# Interface replacements in a nanobody against a Psychroflexus porin family protein

The target was a porin family protein from Psychroflexus.

Target sequence: MKYTTALVIIFLTFLSPGTIAQEQNSTLEYGAKFGLSISEFKGAENLKSLRSTFTAGLISEYSLTEKYALQLELLYSRQGSTNRGNEQGSYFEDSVNLNYFNLPILGKYYINKGLAFELGPQFGYLVNATYESKQAENSNKINVDDDFEKLDMSISAGISYKTDWGFLVGARYSLGLNNINDGFNFESSNLNNAVFQLYFGYLIK

Starting nanobody, numbered sequentially along the chain: DVQLQESGGGLVQAGGSLRLSCAASGSILRLFRMGWWRQAPGKEREFVARIFAAGEIKLADSVKGRFTISIDSAENTLALQMNRLKPEDTAVYYCFAWRFQNYWGQGTQVTVSS

This is the structural model for those sequences.
């Protein structure tokens, strides 16, 4: 069996709760997640203006042992960066808005019953991209989908706490590994997503 | 990279007109803010005019009614039409653009004689 087949089986297990009852004393939990995010771009130049965004979606955790679990998520995530400039004392704010469907695939290690470290890859698919400029009360927005790669590949690491009754809180950092710049043709910048996330969720057994 | 190249500067008598052009190496319509700044000898660079996304225009008070800014998408250029020029308009005129960060041209000299 190839790795691709194993990943498909795990994902389909998330969609077919009845199949889980046949597993080897493993516990499947699933639910929803919401997070507040701070995103930016990493690159060769100093474009490190932070953008406050959010993420939300579905999560699933499959317990492999008492200490190890696999967590699969399907998230809608707003990311990007905001930059500011000045024009004759008139402040303007420009934002690159990148909207993704993200698929985190995380290993979790439970230090105790509730507290866990999480680590794994995240695959993102760009839904759309817009550039927005605000100055005073005026706002202008244009589509920039063609300036960015569709695929974002990241590594995510974090810490979480899950209560006995299914409440989940955590912090996660995701760092993009590939250049997402595809025709955002300024100083040939290599752009990578970077997202810090505080999240909470609720899981049902 | 975006590169900007100015042209159309020169010597003109007071009351005369000049048209400056700024050519962009990529599509000018993909630049969000484009405009002109100028620098007179011994002075700081000052704002002249800007156009946002081929629509919203802002002009410095000192040039309102005399200068016009426009984009010619067919020629892929930004233009500054300067009418009723005064000696105090004498400066190096720089084209600039903003798309998430600054880009500047090398400048073109405009000299207005009495």
């Amino acid at each position: 069996m190839k790795y691709t087949t194993a990943l498909v089986i795990i994902f389909l297990t998330f969609l077919s709760p009845g199949t889980i009852a046949q597993e080897q004393n493993s516990t499947l939990e699933y639910g929803a997640k919401f997070g507040l995010s701070i995103s930016e771009f990493k690159g060769a130049e100093n474009l490190k203006s932070l953008r406050s965004t959010f993420t939300a979606g579905l999560i699933s955790e499959y317990s492999l042992t008492e200490k190890y679990a696999l967590q699969l998520e399907l998230l809608y995530s707003r990311q990007g960066s905001t930059n500011r400039g000045n024009e004759q004392g008139s402040y303007f704010e420009d934002s690159v808005n990148l909207n993704y469907f993200n698929l985190p695939i995380l290993g979790k290690y439970y230090i105790n019953k509730g507290l866990a470290f999480e680590l794994g890859p995240q695959f993102g698919y760009l839904v759309n991209a817009t550039y927005e400029s605000k100055q005073a009360e005026n706002s202008n927005k244009i589509n920039v989908d063609d300036d960015f790669e569709k695929l974002d590949m990241s590594i995510s690491a974090g810490i979480s706490y899950k209560t006995d009754w299914g409440f989940l809180v955590g912090a996660r950092y995701s760092l993009g590994l590939n250049n997402i710049n595809d025709g955002f043709n300024f100083e040939s910048s290599n752009l990578n997503n970077a997202v810090f996330q505080l999240y909470f969720g609720y899981l049902i057994k | 990279d975006v590169q900007l190249q100015e042209s159309g500067g020169g010597l003109v008598q007071a009351g005369g007109s000049l048209r400056l052009s700024c050519a962009a190496s990529g599509s000018i319509l993909r630049l969000f803010r484009m405009g002109w700044w100028r620098q007179a000898p011994g002075k700081e660079r000052e704002f002249v005019a800007r156009i946002f996304a081929a629509g919203e225009i802002k002009l410095a008070d000192s040039v309102k009614g005399r200068f016009t800014i426009s984009i010619d998408s067919a020629e892929n250029t930004l233009a500054l039409q300067m009418n009723r020029l005064k000696p105090e308009d004498t400066a190096v005129y720089y084209c600039f653009a903003w798309r998430f960060q600054n880009y500047w041209g090398q400048g073109t000299q405009v000299t207005v004689s009495s």

All structures and outcomes below were computed, and none was tested experimentally.

## The CDR loops and target E87, Y131 and F186

Round 1 made the replacements F32L, R33M, F52Q and Y103F in the starting nanobody, the initial baseline. In CDR1, F32 had rested on target Y131 and I142, while R33 formed a salt bridge with target E87. F52 in CDR2 had touched target S133 and N140, and Y103 in CDR3 target F186. The set weakened predicted binding and was dropped. No reliable binding geometry emerged to explain the loss.

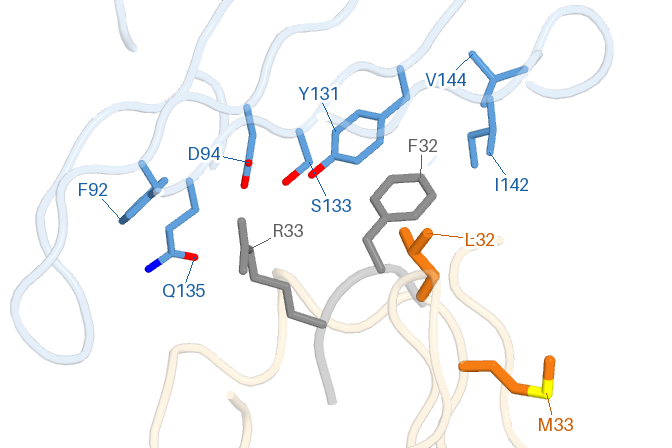
F32L and R33M near target F92, Y131 and I142, with old side chains gray, new ones orange and target residues blue. These views use one predicted model apiece and draw its polar contacts as dashes; only those that persist from model to model count as bonds in the text.

Round 2 combined F32R and R33S with F100D in CDR3, where F100 had nestled among target F41, L47, V96, Y131 and F184. Swapping these in left a much weaker predicted binder, which could not be placed with confidence. A carboxylate would probably be costly in such nonpolar surroundings, although F100D was not tested alone.

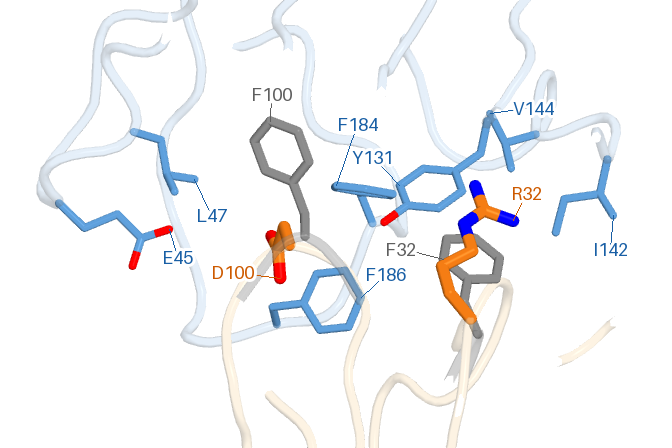
F100D and F32R, overlaid on the baseline pose, near target L47, Y131 and F184.

Round 3 tested R50D alone in CDR2. R50 had formed a salt bridge with target E87 and a hydrogen bond with target Q135. The variant was expected to bind far less avidly than the baseline. Its position was uncertain, but reversing the charge plausibly turned attraction to target E87 into repulsion.

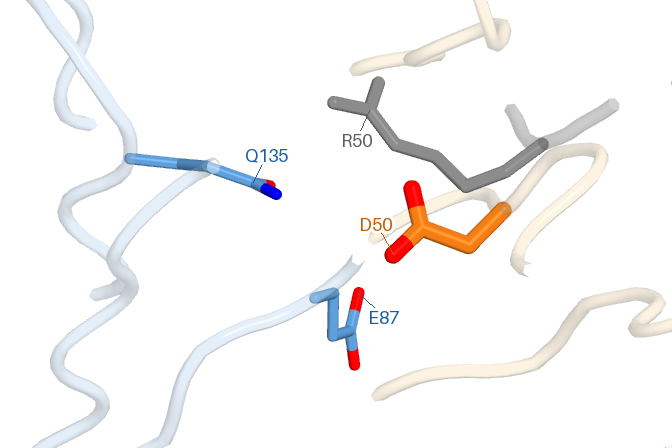
R50D beside target E87 and Q135.

Round 4 introduced F32Y, R33H and F100H, replacing phenylalanines that had touched target Y131 and an arginine paired with target E87. Put simply, the modelled nanobody stuck far less tightly. New contacts could not be assigned, but histidine, polar and mostly uncharged, may substitute poorly for both arginine and a buried phenyl ring.

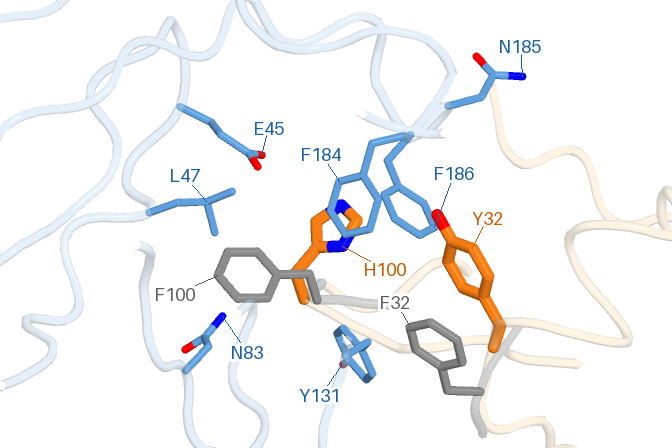
F100H and F32Y, overlaid on the baseline pose, near target L47, N83 and Y131.

Round 5 brought together F32L, F100L and Y103D, removing aromatic rings that had lain against target Y131, V96 and F186. The prediction classed this variant as affinity-reducing. It had no dependable pose, so poorer filling of the nonpolar surface remained only a possible cause.

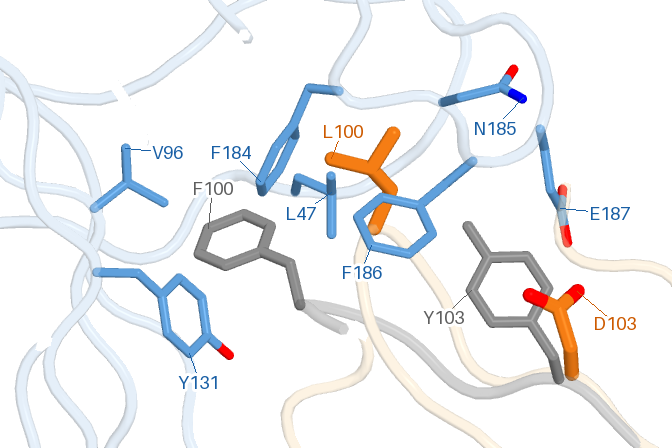
F100L and Y103D, overlaid on the baseline pose, near target V96, Y131 and F186.

Round 6 tried R33Y, R99F and Y103H. Binder R33 and R99 had paired with target E87 and D147, respectively, and binder Y103 had touched target F186. The replacements greatly weakened computed binding, leaving the starting design as the baseline. No convincing complex formed, perhaps in part because positive charges facing target acids were gone.

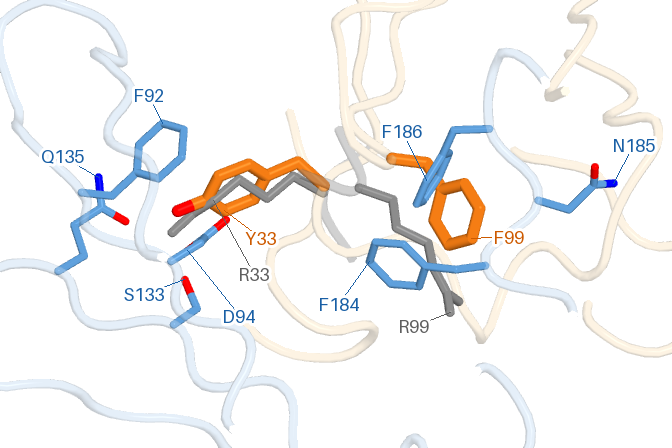
R33Y and R99F, overlaid on the baseline pose, near target F92, D94 and F186.

## CDR1, CDR2 and the strands around target S133

Round 7 made the single replacement K58L in CDR2, where the lysine had only grazed target E87 and S90. Swapping in leucine gave a stronger predicted binder, which became the baseline. L58 also just brushed those residues and target Q135, so local contacts did not explain the gain. The nanobody shifted, however: its D1 gained a backbone hydrogen bond with target F186, while its W98 lost a hydrogen bond to target D94. The benefit may have come from this repositioning.

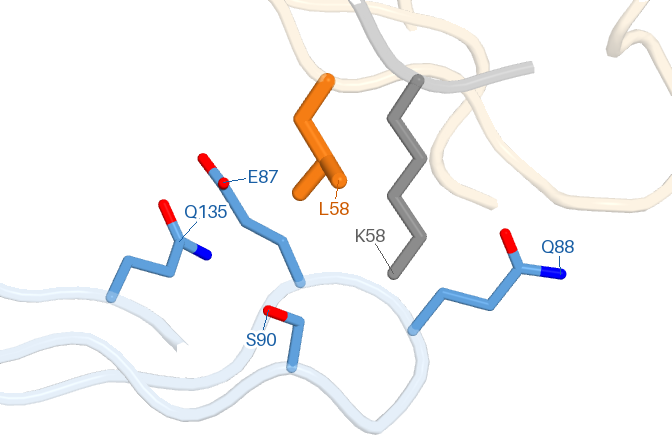
K58L near target E87, S90 and Q135.

Round 8 combined R33L, F52P and N102D. Binder R33 had bridged target E87 and D94, binder F52 had lain on target Y131, S133 and N140, and binder N102 had hydrogen-bonded to target E45 and N46. The variant was predicted to bind less avidly than the baseline. L33 made no salt bridges, P52 kept only target S133, and D102 sat close to the negative charge of target E45. Any of these could have contributed.

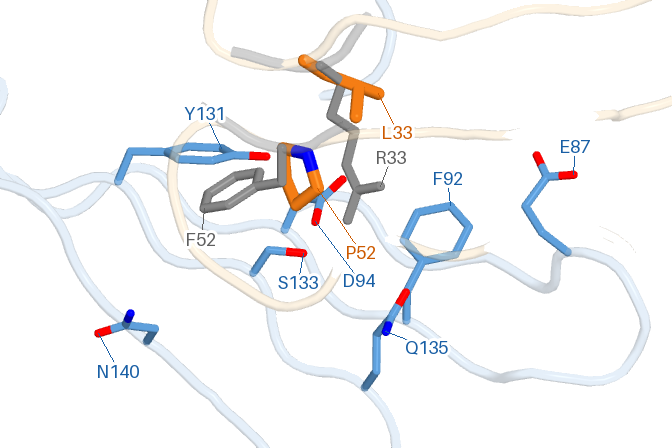
R33L and F52P near target E87, D94, Y131 and S133.

Round 9 introduced F32Y, F52N and E56D. F32 had contacted target Y131, V144 and D147, F52 had covered target S133 and its neighbors, and E56 had hydrogen-bonded to target N138. In short, the nanobody was predicted to stick more tightly, and all three replacements entered the baseline. Y32 lay against target V96 and Y131, hydrogen-bonded to target D147, and bonded through its backbone to target Y131. N52 and D56 formed hydrogen bonds with target S133 and N140, respectively. Better matching of polar partners probably helped, though no replacement could be credited alone.

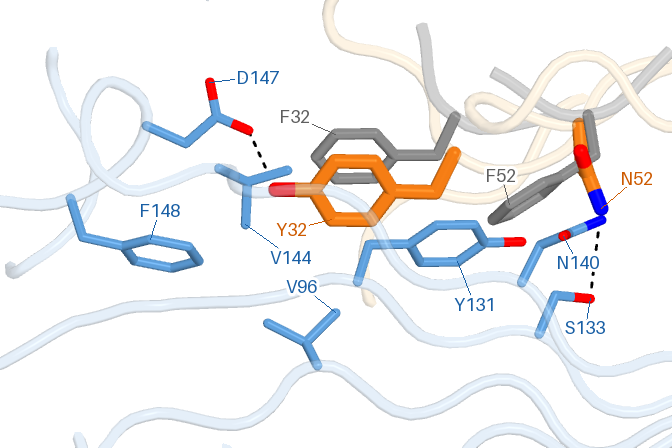
F32Y and F52N near target Y131, S133 and D147.

Round 10 tested Y32V, L58Q and Q101F. Y32 had engaged target V96, Y131 and D147, L58 had skimmed target E87, and Q101 had rested on target E45. The computed classification was strongly affinity-reducing. The variant had no trustworthy pose, though valine lacks both the ring and the hydroxyl of tyrosine, which may have mattered.

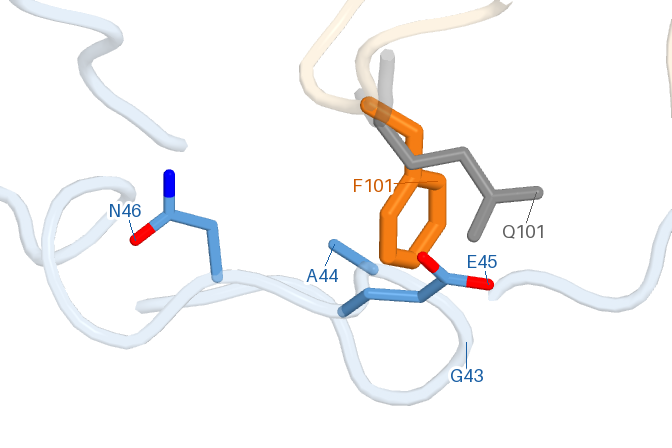
Q101F, overlaid on the baseline pose, near target A44, E45 and N46.

Round 11 changed that same tyrosine alone, as Y32D. This sharply weakened predicted binding. D32 still touched target Y131 but lost the hydrogen bonds and the contact with target V96. A short, acidic side chain probably suited neither the nonpolar surface nor the nearby target D147.

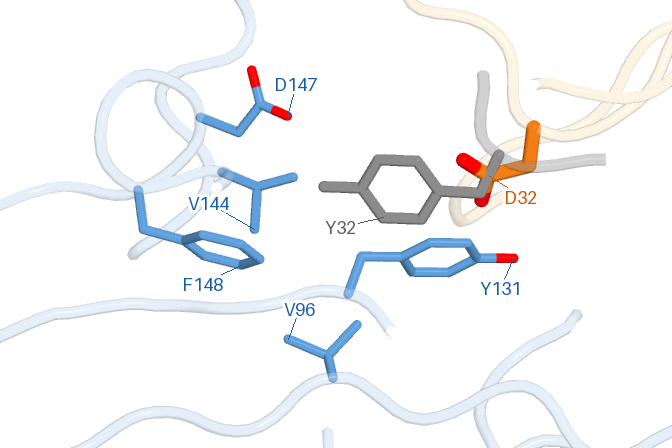
Y32D near target V96, Y131 and D147.

## The surfaces around target D147 and V96

Round 12 combined L29D, R30S, A53R and R99L. L29 had made no lasting contact, R30 had formed a salt bridge with target D147, A53 had touched target Y131, and R99 had contacted target N181 and F186. Swapping in all four produced a stronger predicted binder and a new baseline. R53 took over the salt bridge with target D147 and lay along target Y131 and I142. L99 stayed against target F186, which S30 merely brushed, and D29 remained unengaged. Supplying charge and packing together from position 53 may have helped, but this was not isolated.

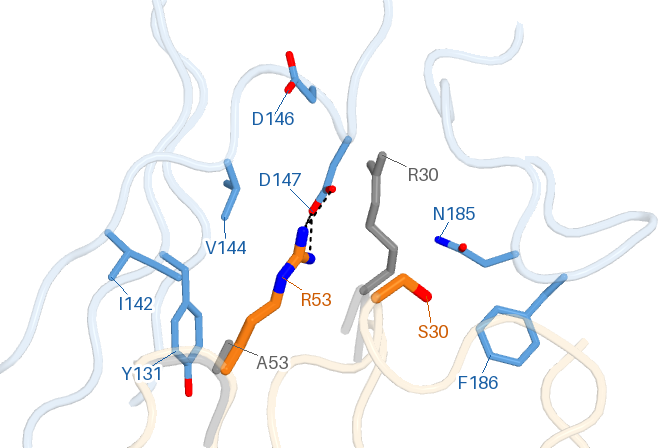
R30S and A53R near target Y131, I142, D147 and F186.

Round 13 tried S30L, Y32L, R33V and F100W. S30 had skimmed target F186, Y32 had bonded to target D147, R33 had bridged target E87 and D94, and F100 had sat among target F41, V96, F148 and L191. The variant was expected to bind less avidly than the baseline. In a shifted pose, W100 reached target L47, E187 and S189, and L30 leaned on target F186. These gains apparently did not offset the polar bonds lost at binder positions 32 and 33.

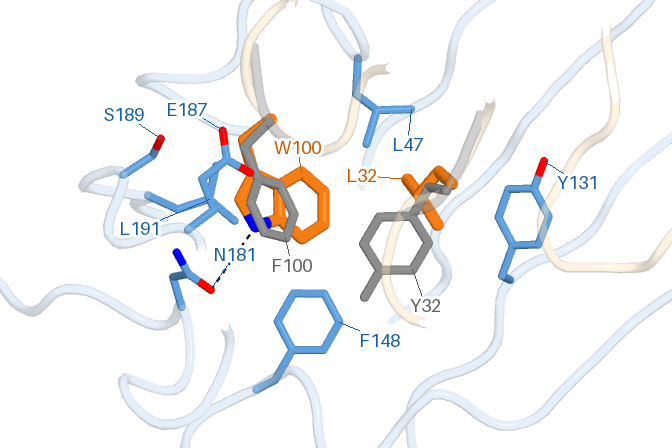
F100W and Y32L near target Y131, F148 and L191, with the baseline binder overlaid on the new pose.

Round 14 introduced L31F, Y32F, I57T and L58E. L31 had touched target F186, Y32 had hydrogen-bonded to target D147, I57 had no stable partner, and L58 had grazed target E87 and Q135. Put simply, the nanobody was predicted to stick much less tightly. F31 lost target F186, and F32 kept target Y131 but lost target V96 and D147. T57 and E58 made only glancing contacts. The missing hydroxyl was one plausible cause among several.

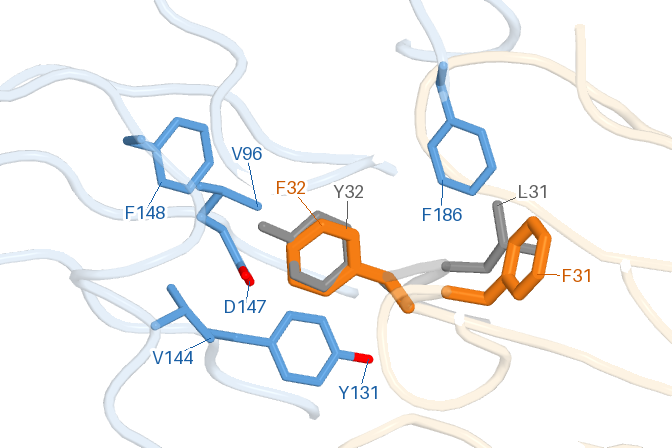
Y32F and L31F near target Y131, D147 and F186.

Round 15 made R53Y, L58V and F100T. R53 had paired with target D147, L58 had lain at the interface edge, and F100 had filled the site around target V96 and F148. The prediction placed this variant as strongly affinity-reducing. The nanobody moved, Y53 offered target D147 a hydrogen bond in place of the salt bridge, V58 held no contact, and T100 only skimmed target E45 and N46. Losing both charge pairing and nonpolar burial probably contributed.

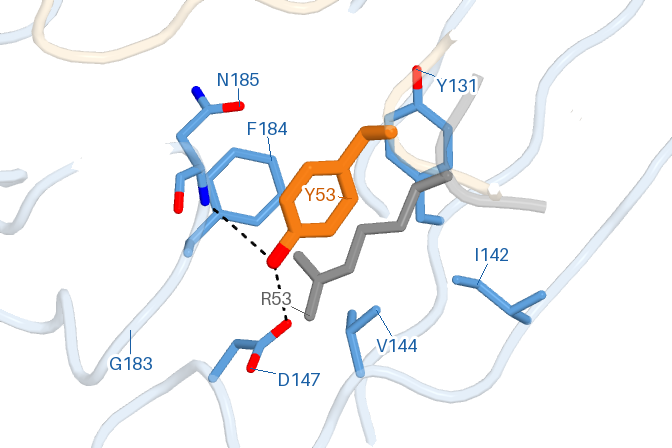
R53Y near target Y131, D147 and F184.

## The edges at target F186 and S90

Round 16 tested L31I, where the leucine had rested on target F186. The replacement left predicted binding essentially unchanged and was not kept. I31 made no persistent contact, suggesting that this interaction contributed little.

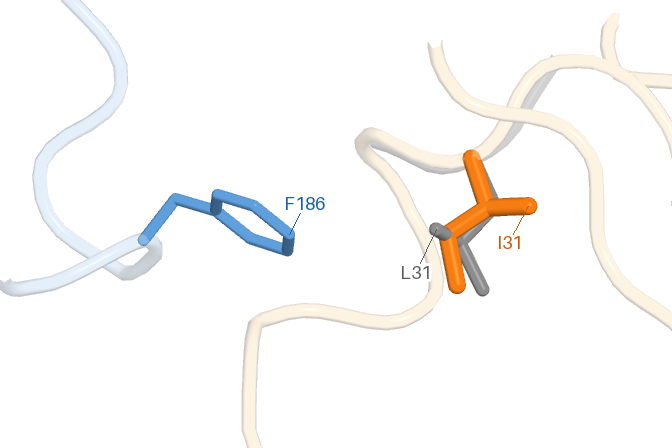
L31I beside target F186.

Round 17 tested L58F, where the leucine had lightly touched target E87 and Q135. Swapping in phenylalanine gave an about equally good predicted binder, and L58 was retained. The ring lay against target E87 and S90, polar residues that probably offered it little hydrophobic benefit.

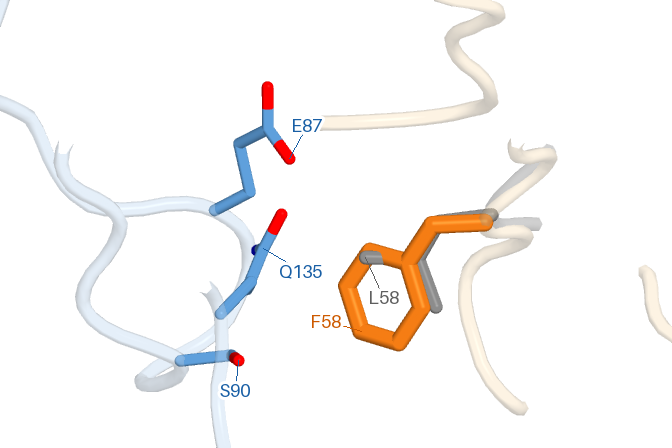
L58F near target E87, S90 and Q135.

## The whole interface

The best design was that of round 12, carrying L29D, R30S, F32Y, F52N, A53R, E56D, K58L and R99L. Its interface was modelled with confidence, and its predicted binding was far better than that of the starting nanobody.

Final sequence: DVQLQESGGGLVQAGGSLRLSCAASGSIDSLYRMGWWRQAPGKEREFVARINRAGDILLADSVKGRFTISIDSAENTLALQMNRLKPEDTAVYYCFAWLFQNYWGQGTQVTVSS

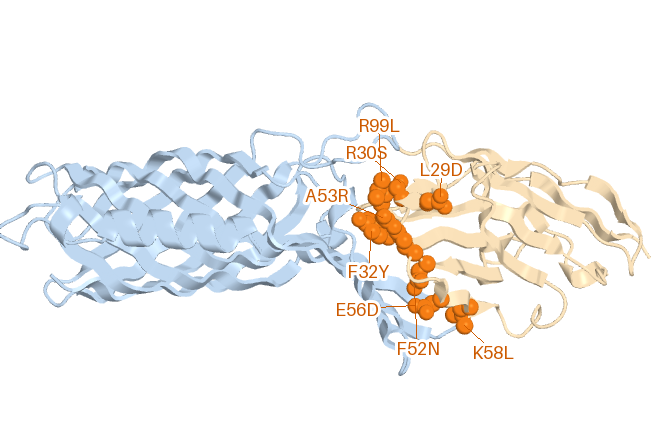
The final complex, with the target pale blue, the binder pale orange and side chains that differ from the start as orange spheres.

The predictions favored positive charges opposite the target's acids: binder R33 at target E87 and D94, binder R50 at target E87, and binder R53 at target D147. They also favored tyrosine at binder position 32, with its ring on target V96 and Y131 and a hydrogen bond to target D147, and phenylalanine at position 100, among target F41, V96, F148 and L191. Of these, only positions 32 and 50 were tested singly.

Around this core, the preferred design had short polar side chains at positions 52 and 56, facing target S133 and N140, and leucine at 99 against target F186. At position 58, leucine was favored over lysine, and phenylalanine did about as well as leucine. The predictions argued most directly against aspartate at positions 32 and 50. They also disfavored every combination that replaced binder R33 or F100, even one in which a larger ring made new contacts.